A surface made mostly of loops, rich in glycine, alanine and threonine, gives a binder few large side chains to grip. Much of what it offers is backbone, whose polar groups are costly to bury unless they find hydrogen-bonding partners. That is the problem at this site on a fimbrial-type adhesion domain-containing protein from Enterobacteriaceae. Every structure and binding effect described here is computed, not measured.

The target sequence is: MRLTPLLIAASLLSLASMGSRADENNAGTIHFTGEIVDPSCTITGDSGKDSTVYLGSFAPSFFTGNGGKSDDAAFTITLAGCPVATTGLDRIQLTFKGITIVGHDDLLALTAGGATGVGISVSTEAAPTTNLNLTGVDGQVYIPLQATSADISQNFVARYESYDATPITPGNAYADMTVNILYR

The starting design, a 65-residue minibinder, is: SLEVDLVIPLVKNDGKYFAWFYLYFNGDKDPVFIEVEFDTLKDAMKYAKKFAKKVEKIVKEINNQ

A model of the two together, with the target as the first chain:
């Protein structure tokens, strides 16, 4: 049996070309998506971007008789200068972050050196019995953007709430909560 | 005799933990306040337990003089 070098070379060329072309297929596409947004919303507060909410004055004994909660105090967060709704961005989120009681991501700690045994919980006015997580997590409060740049208001309630078996002692009962806006 | 009431709230802020020690001496409503910061909750709890035991020992020692 005599195979010419030309026939051997042609056969080897065919195998190399066939393998390279026959073995390729489209396995799929990865789509990278996202948006570059104008973060133009600002909070309109009592003094610049800040607001103050008075929760009331209560004796420690009040909490043993009222299920551990003071009465709800209503407040509003007003957003100005928000972007107009688009298909890519039709809503925003509010997040809330402060110093919290260990084991209670929904309770703001009061003044260091102040009152003990109570914290502050916050809810939307629409769901006043559901406490918001106050550690800066997203996915809680969604606000639809509008077809115009008009102000947008969202209503909330806040109250003092006793926690665990920690003794309730009198003192200053202040707390601060940062409100951030997420454009997604 | 010496009487100390101790309240120890634990708080967290931005990945840090704080133990707040309130010491009320002889029924006084104005506490001595001490704040200690920790990187972990475990360390905060461990320190708070040790602090409470030390206060208890000191009070017993003073009252036994």
């Amino acid at each position: 049996m005599r195979l010419t070098p030309l026939l051997i070379a042609a056969s080897l060329l065919s195998l190399a070309s066939m393998g390279s072309r026959a073995d390729e297929n489209n396995a799929g596409t990865i789509h990278f998506t996202g948006e570059i947004v104008d973060p133009s919303c600002t909070i309109t507060g009592d003094s610049g971007k800040d607001s103050t909410v008075y929760l009331g004055s209560f004796a420690p004994s009040f909490f043993t008789g009222n299920g551990g909660k003071s009465d709800d105090a209503a407040f509003t967060i007003t957003l100005a200068g928000c972007p107009v709704a688009t298909t890519g961005l039709d809503r925003i989120q509010l997040t809330f972050k402060g110093i919290t009681i260990v084991g209670h991501d929904d309770l703001l700690a009061l003044t260091a050196g102040g009152a003990t045994g109570v914290g502050i919980s916050v809810s939307t006015e629409a769901a006043p019995t559901t406490n918001l997580n106050l550690t800066g997590v997203d996915g809680q409060v969604y606000i639809p953007l509008q077809a115009t740049s008009a102000d947008i208001s969202q209503n909330f309630v806040a109250r003092y709430e006793s926690y665990d078996a920690t003794p309730i002692t009198p003192g200053n009962a202040y707390a601060d909560m940062t409100v951030n806006i997420l454009y997604r | 005799s010496l009487e100390v009431d101790l309240v120890i709230p634990l708080v967290k802020n931005d990945g840090k933990y704080f133990a707040w020690f309130y010491l009320y001496f002889n029924g006084d409503k104005d506490p001595v306040f001490i704040e200690v910061e920790f990187d972990t909750l475990k360390d905060a709890m461990k320190y708070a337990k040790k602090f409470a035991k030390k206060v208890e020992k000191i009070v017993k020692e003073i009252n036994n003089q």

The binder's first strand pairs with the target through backbone hydrogen bonds, from binder L10 to target V102 and from binder K12 to target T100. Aromatic side chains on its second and third strands meet the target loop running from A109 to T116. This is the initial working design. Each candidate makes one or more swaps in the working design, is compared with it, and replaces it only if predicted to be better.

The first candidate is W20F, and it is predicted to bind far worse. The tryptophan, on the binder's second strand, lies against target A109, L110, T111 and A112. Phenylalanine is also aromatic, but it is smaller and lacks the ring NH, so it may cover this stretch too poorly. That remains an inference, because the model finds no reliable placement for the candidate. W20 stays.

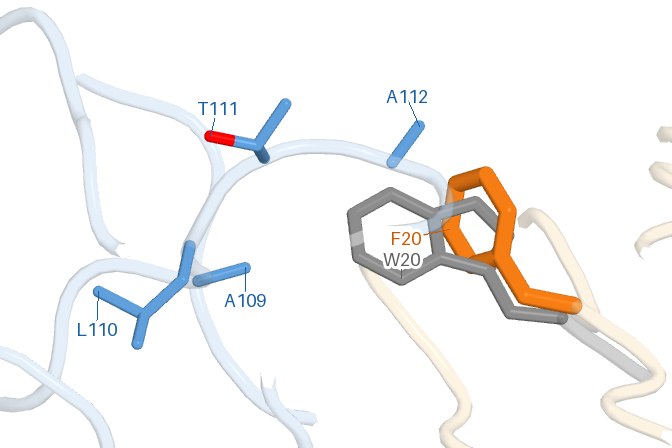
W20F is overlaid on the earlier pose beside target A109 to A112, with the old side chain gray, the new one orange and target residues blue. Throughout, dashed lines are the polar contacts of just the one model drawn; some don't hold up in repeat predictions, and the text doesn't count them.

With L10I/W20R, the predicted effect is strongly negative. Binder L10 touches target V102 as well as bonding to its backbone, and isoleucine moves the side-chain branch closer to the main chain. At binder position 20, a flexible, charged chain replaces a broad ring. No dependable complex emerges, and this candidate alone cannot separate the swaps. Neither is kept.

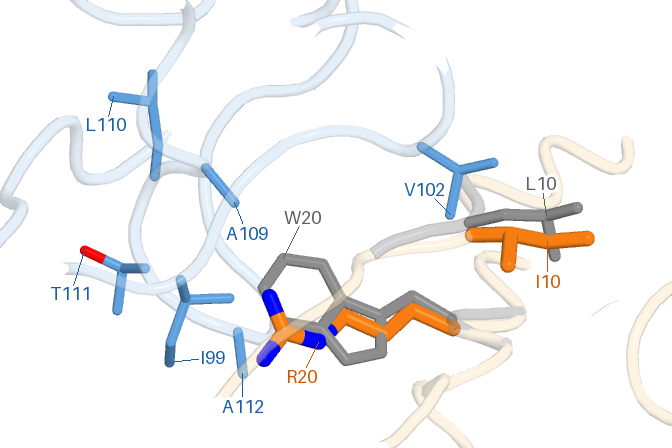
L10I/W20R is laid onto the earlier pose, with target I99, V102 and A109 to A112.

Y17A/L41I makes the design much less likely to bind, by the model. Binder Y17, on the second strand, and L41, on the helix, both rest against target V102. Removing the ring and reshaping the leucine may open up the hydrophobic surroundings of that valine, though the new arrangement is too uncertain to inspect. The working design is unchanged.

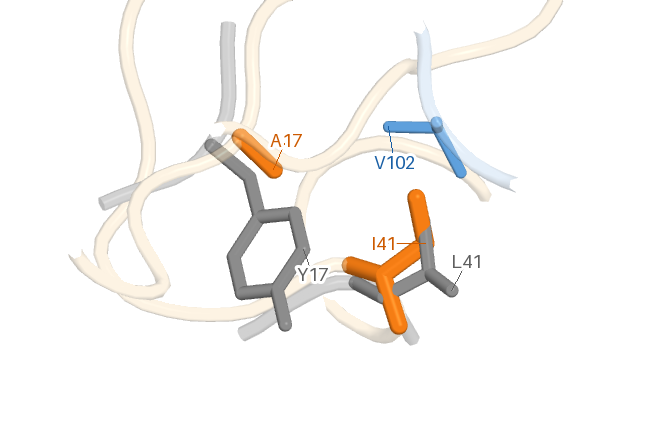
Y17A/L41I is superimposed on the earlier pose around target V102.

D14E is predicted to be harmless, with no clear gain. The aspartate in this binder loop forms a salt bridge with target K97, and glutamate does the same. A flexible lysine can presumably accommodate either length of acidic side chain. D14 is retained.

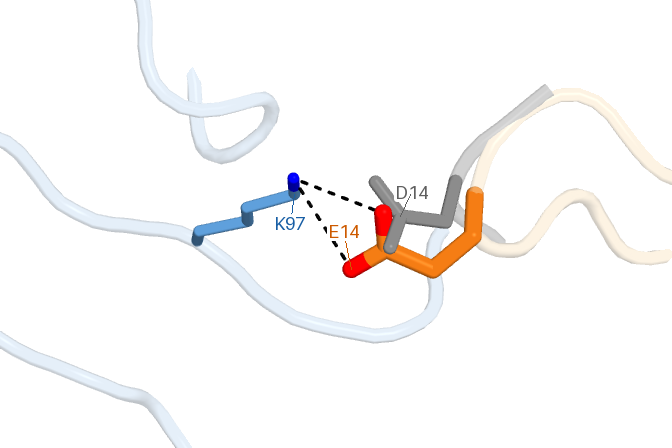
D14E is shown next to target K97.

For N64S, the predicted effect is about neutral. This position lies near the end of the binder's helix, and neither asparagine nor serine makes lasting contact with the target. Exchanging small polar residues away from the interface would be expected to matter little, and the swap is not adopted.

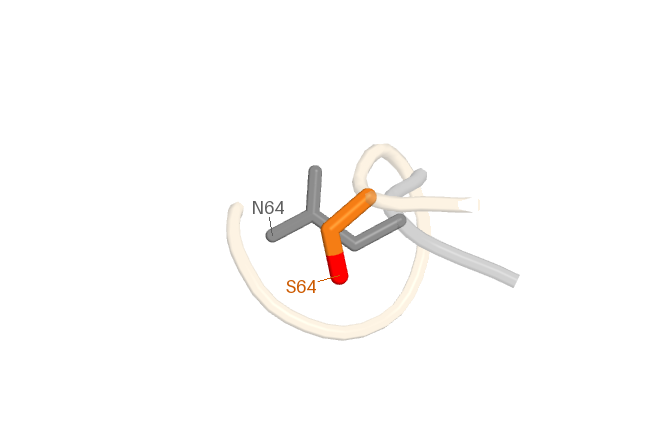
N64S is shown with no target residue near enough to draw.

The candidate L10I/N13Y is predicted to bind better. Binder I10 preserves both the backbone hydrogen bond and the packing with target V102. Further along the first strand, N13 touched only target I99, whereas Y13 extends across K97, G98 and I99. Binder K12 also gains contact with target V102.

A flat ring suits a glycine-containing stretch, where it can approach the backbone closely. The tyrosine's wider coverage is therefore a plausible explanation, although this comparison does not divide the credit between the swaps. Both enter the working design.

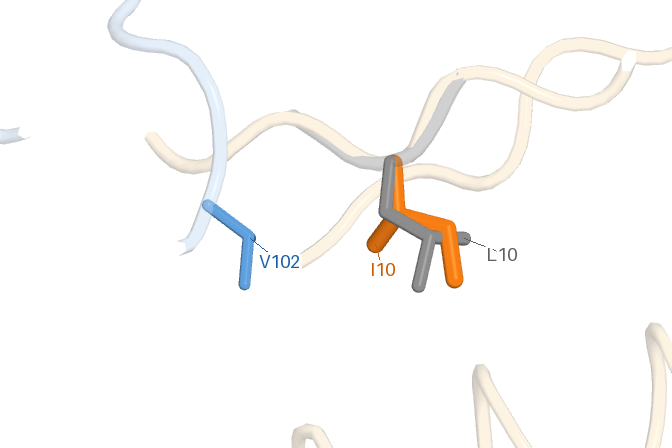
The L10I swap of this pair is shown with target V102.

Y22V is predicted to be very harmful. From the binder's second strand, Y22 hydrogen-bonds to the backbone of target G113 and G114 and lies against both glycines and T116. Valine has neither the reach nor the hydroxyl to do this, which probably explains why the model cannot settle on a bound arrangement. The tyrosine remains.

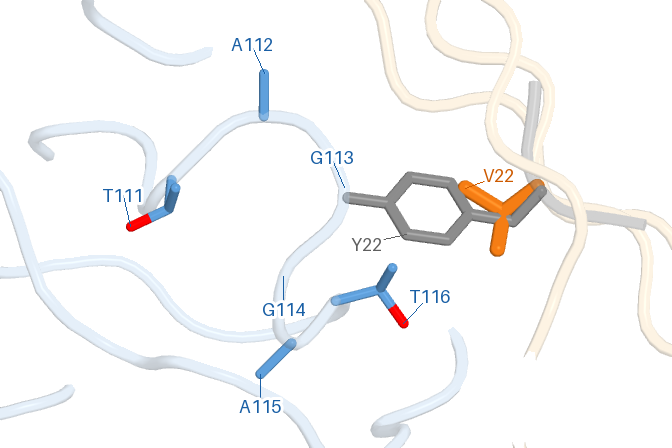
Y22V is overlaid on the earlier pose alongside target T111 to T116.

I10P/Y22E also has a large negative predicted effect. Proline lacks the amide hydrogen used in strand pairing, so at binder position 10 it could disrupt the backbone link to target V102. Glutamate at binder position 22 brings a charge to where a ring met the glycines. Either swap could be responsible, and there is no trustworthy pose to help decide. Both are discarded.

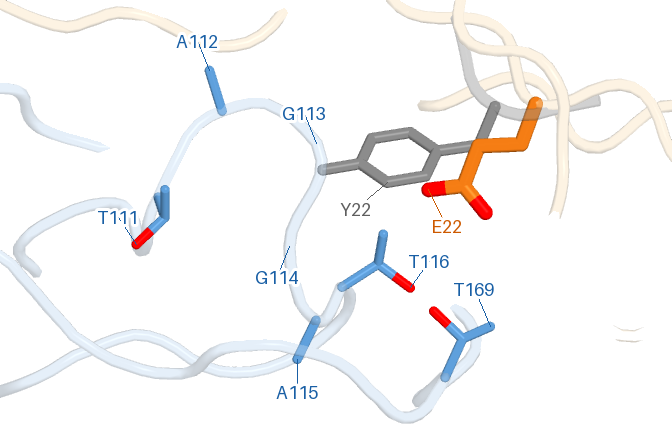
The Y22E swap is laid onto the earlier pose, with target T111 to T116 and T169.

By the model, D14P/Y24F is far less likely to bind. Proline removes the charge that paired with target K97 and restricts the binder's loop. Phenylalanine keeps a ring on the second strand but lacks the hydroxyl of Y24, a residue that both touches and hydrogen-bonds to target T169. The candidate cannot be placed with confidence, and the loss cannot be assigned to either swap alone. D14 and Y24 stay.

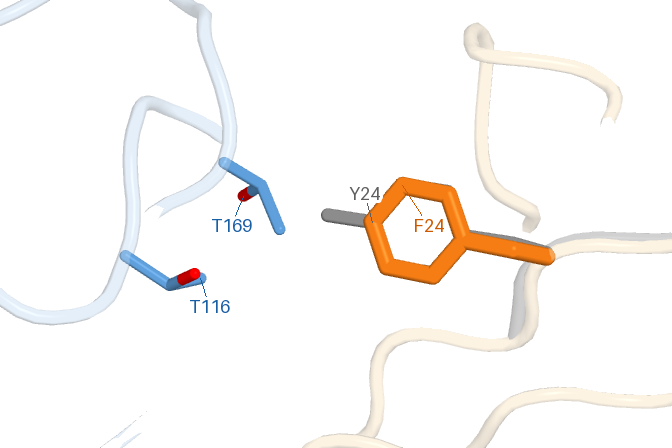
The Y24F swap is shown near target T116 and T169.

W20R, now made by itself in the working design, is predicted to be helpful. Where the tryptophan lay along target A109 to A112, arginine keeps the packing against A112 and hydrogen-bonds to the backbone of L110. Binder Y22 no longer packs against target G114. Arginine is a good donor to backbone carbonyls, and that directed bond may outweigh the reduced surface contact. R20 is carried forward.

This candidate differs from the unsuccessful L10I/W20R only in having tyrosine at binder position 13. In the model, then, the design with arginine depends on Y13, perhaps because the tyrosine steadies the complex enough for the tryptophan to be spared. A swap rejected in one background can be worth revisiting in another.

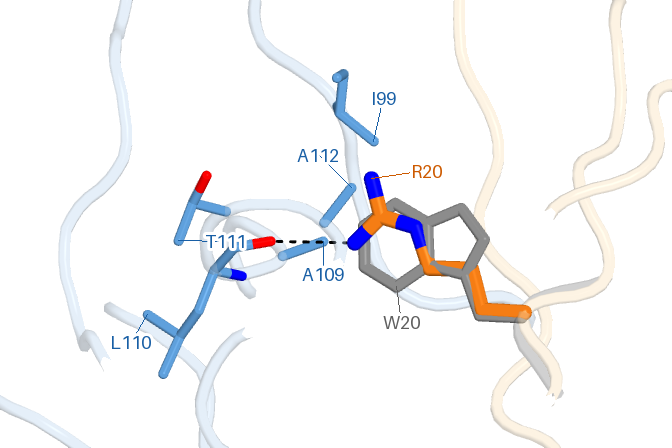
W20R is shown with target I99 and A109 to A112.

The predicted effect of P9E/I34F/K54F is positive. On the binder's first strand, P9 simply rested against target T116. E9 keeps that contact and adds hydrogen bonds to the backbone of target G117 and to target Y163, while binder Y22 loses its bond to target G114.

A carboxylate is well suited to accepting bonds from a backbone NH and a tyrosine hydroxyl, so E9 offers the most visible explanation. Binder positions 34, on the third strand, and 54, on the helix, have no persistent target contact before or after. They could still influence the fold, so the gain belongs to the set, and all three swaps join the working design.

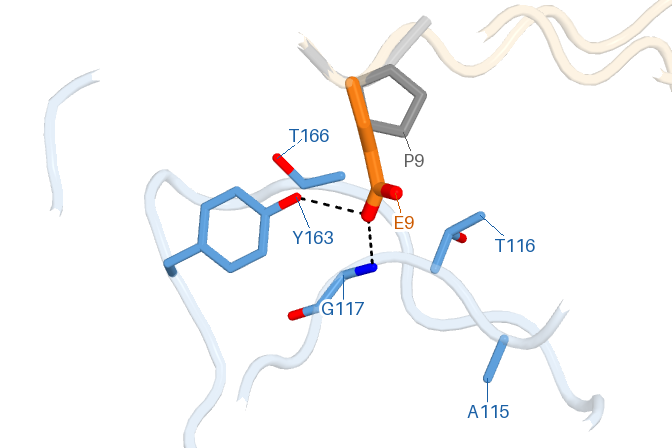
The P9E swap is shown among target A115, T116, G117, Y163 and T166.

G27D/K57E leaves predicted binding essentially unchanged. Position 27 is in a binder loop and position 57 is on the helix, and neither engages the target steadily in either form. The added negative charge seems to matter little at these places, and the swaps are left out.

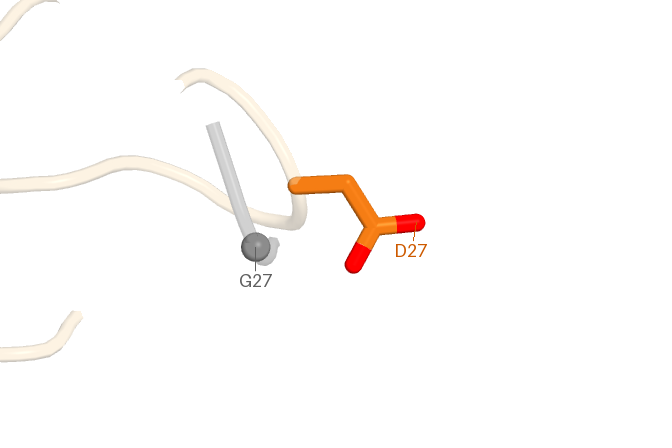
The G27D swap is shown with no target residue within drawing range.

F33K/L41Y is predicted to bind much worse. Binder F33, on the third strand, covers target A112 and G113, while binder L41 meets target V102. Lysine exchanges a flat nonpolar face for a charged chain, and tyrosine may crowd the valine. These are possibilities only, since the model gives no convincing complex. The candidate is dropped.

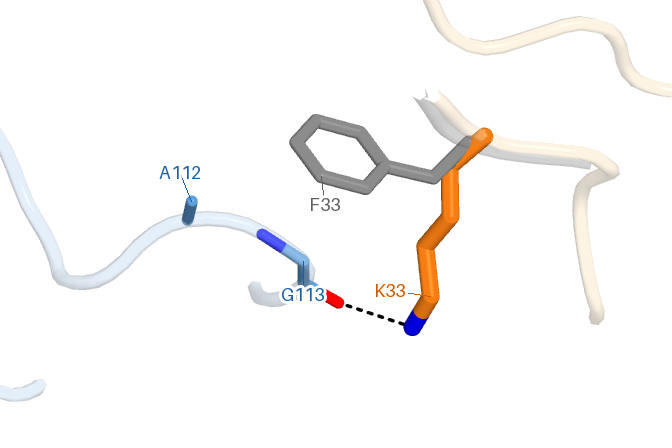
The F33K swap is shown beside target A112 and G113.

For R20A/F33W/L41F, the predicted effect is severely negative. Alanine cannot reach the backbone of target L110 as arginine did, and the larger rings at binder positions 33 and 41 may fit poorly against the target despite being hydrophobic. With three swaps and no reliable structure, the cause stays unresolved. None is kept.

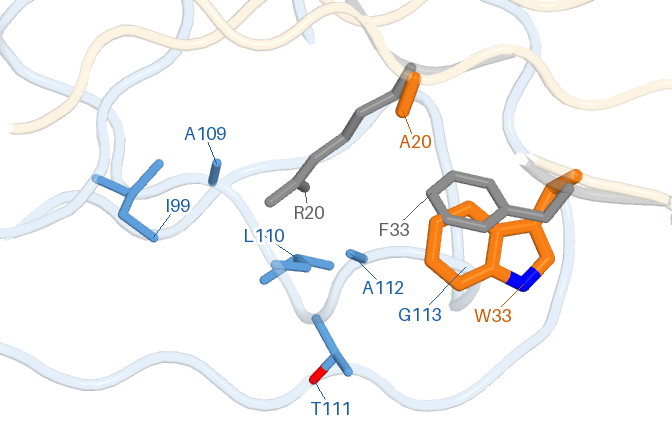
R20A and F33W are superimposed on the earlier pose, with target I99 and A109 to G113.

R20K is predicted to be highly harmful. Arginine bonded to the backbone of target L110 and touched A112, whereas with lysine the binder has no well-defined position on the target. Positive charge alone is evidently not enough. Arginine and tryptophan share a flat group bearing NH donors, which lysine, phenylalanine and alanine lack. That may be what this position needs, with arginine also relying on support from binder Y13. R20 stays.

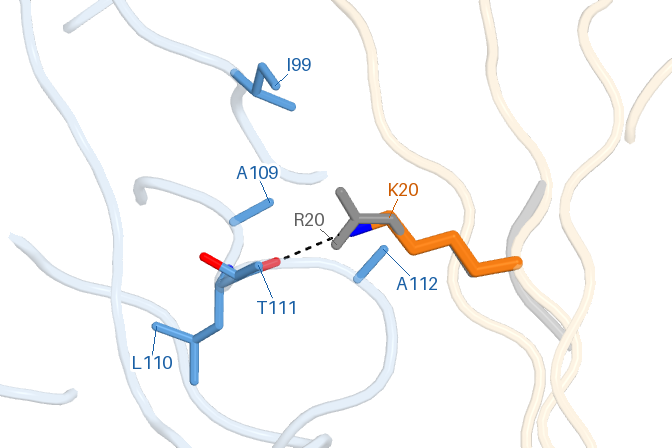
R20K is shown with target I99 and A109 to A112.

The best design overall carries P9E/L10I/N13Y/W20R/I34F/K54F. It is predicted to bind far better than the starting design, and its interface is modelled with confidence.

Its sequence is: SLEVDLVIEIVKYDGKYFARFYLYFNGDKDPVFFEVEFDTLKDAMKYAKKFAKFVEKIVKEINNQ

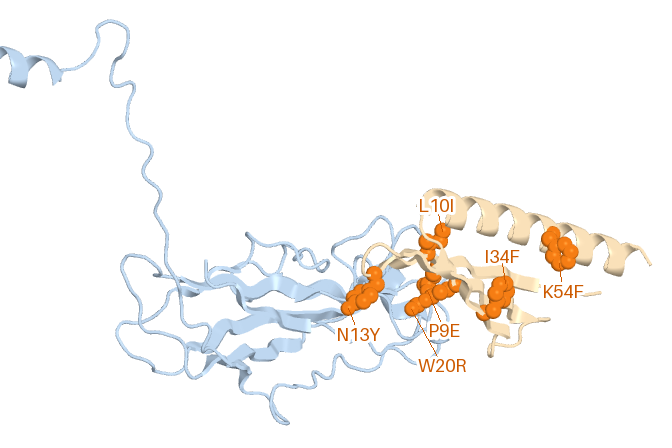
The final complex is shown with the target pale blue, the binder pale orange and the side chains that differ from the start as orange spheres.

For this target, the predictions favor a binder that pairs with exposed backbone and lays flat side chains over small residues. On the first strand, binder I10 and K12 bond to the backbone of target V102 and T100, with binder V7 and V11 adding nonpolar contact. The favored design also has an acceptor, E9, facing target G117 and Y163, and an aromatic ring, Y13, across target K97 to I99. Salt bridges link binder K12 to target D105, and either acidic residue at binder position 14 to target K97.

Along the target loop from L110 to T116, the model prefers arginine at binder position 20 when Y13 is present, together with Y22 and F33. Binder Y24 bonds to target T169, and binder K29 touches the neighboring P170. Around target V102, the predictions support keeping the hydrophobic group of binder I10, Y17 and L41.

The clearest things to avoid are lysine or phenylalanine at binder position 20 and valine at 22. Proline at 10 or 14, glutamate at 22, loss of the hydroxyl at 24, and replacements at 17, 33 and 41 also call for caution, though they fare badly only as parts of combined swaps and are untested alone. The polar swaps at 27, 57 and 64, which make no lasting contact with the target, offer no predicted gain.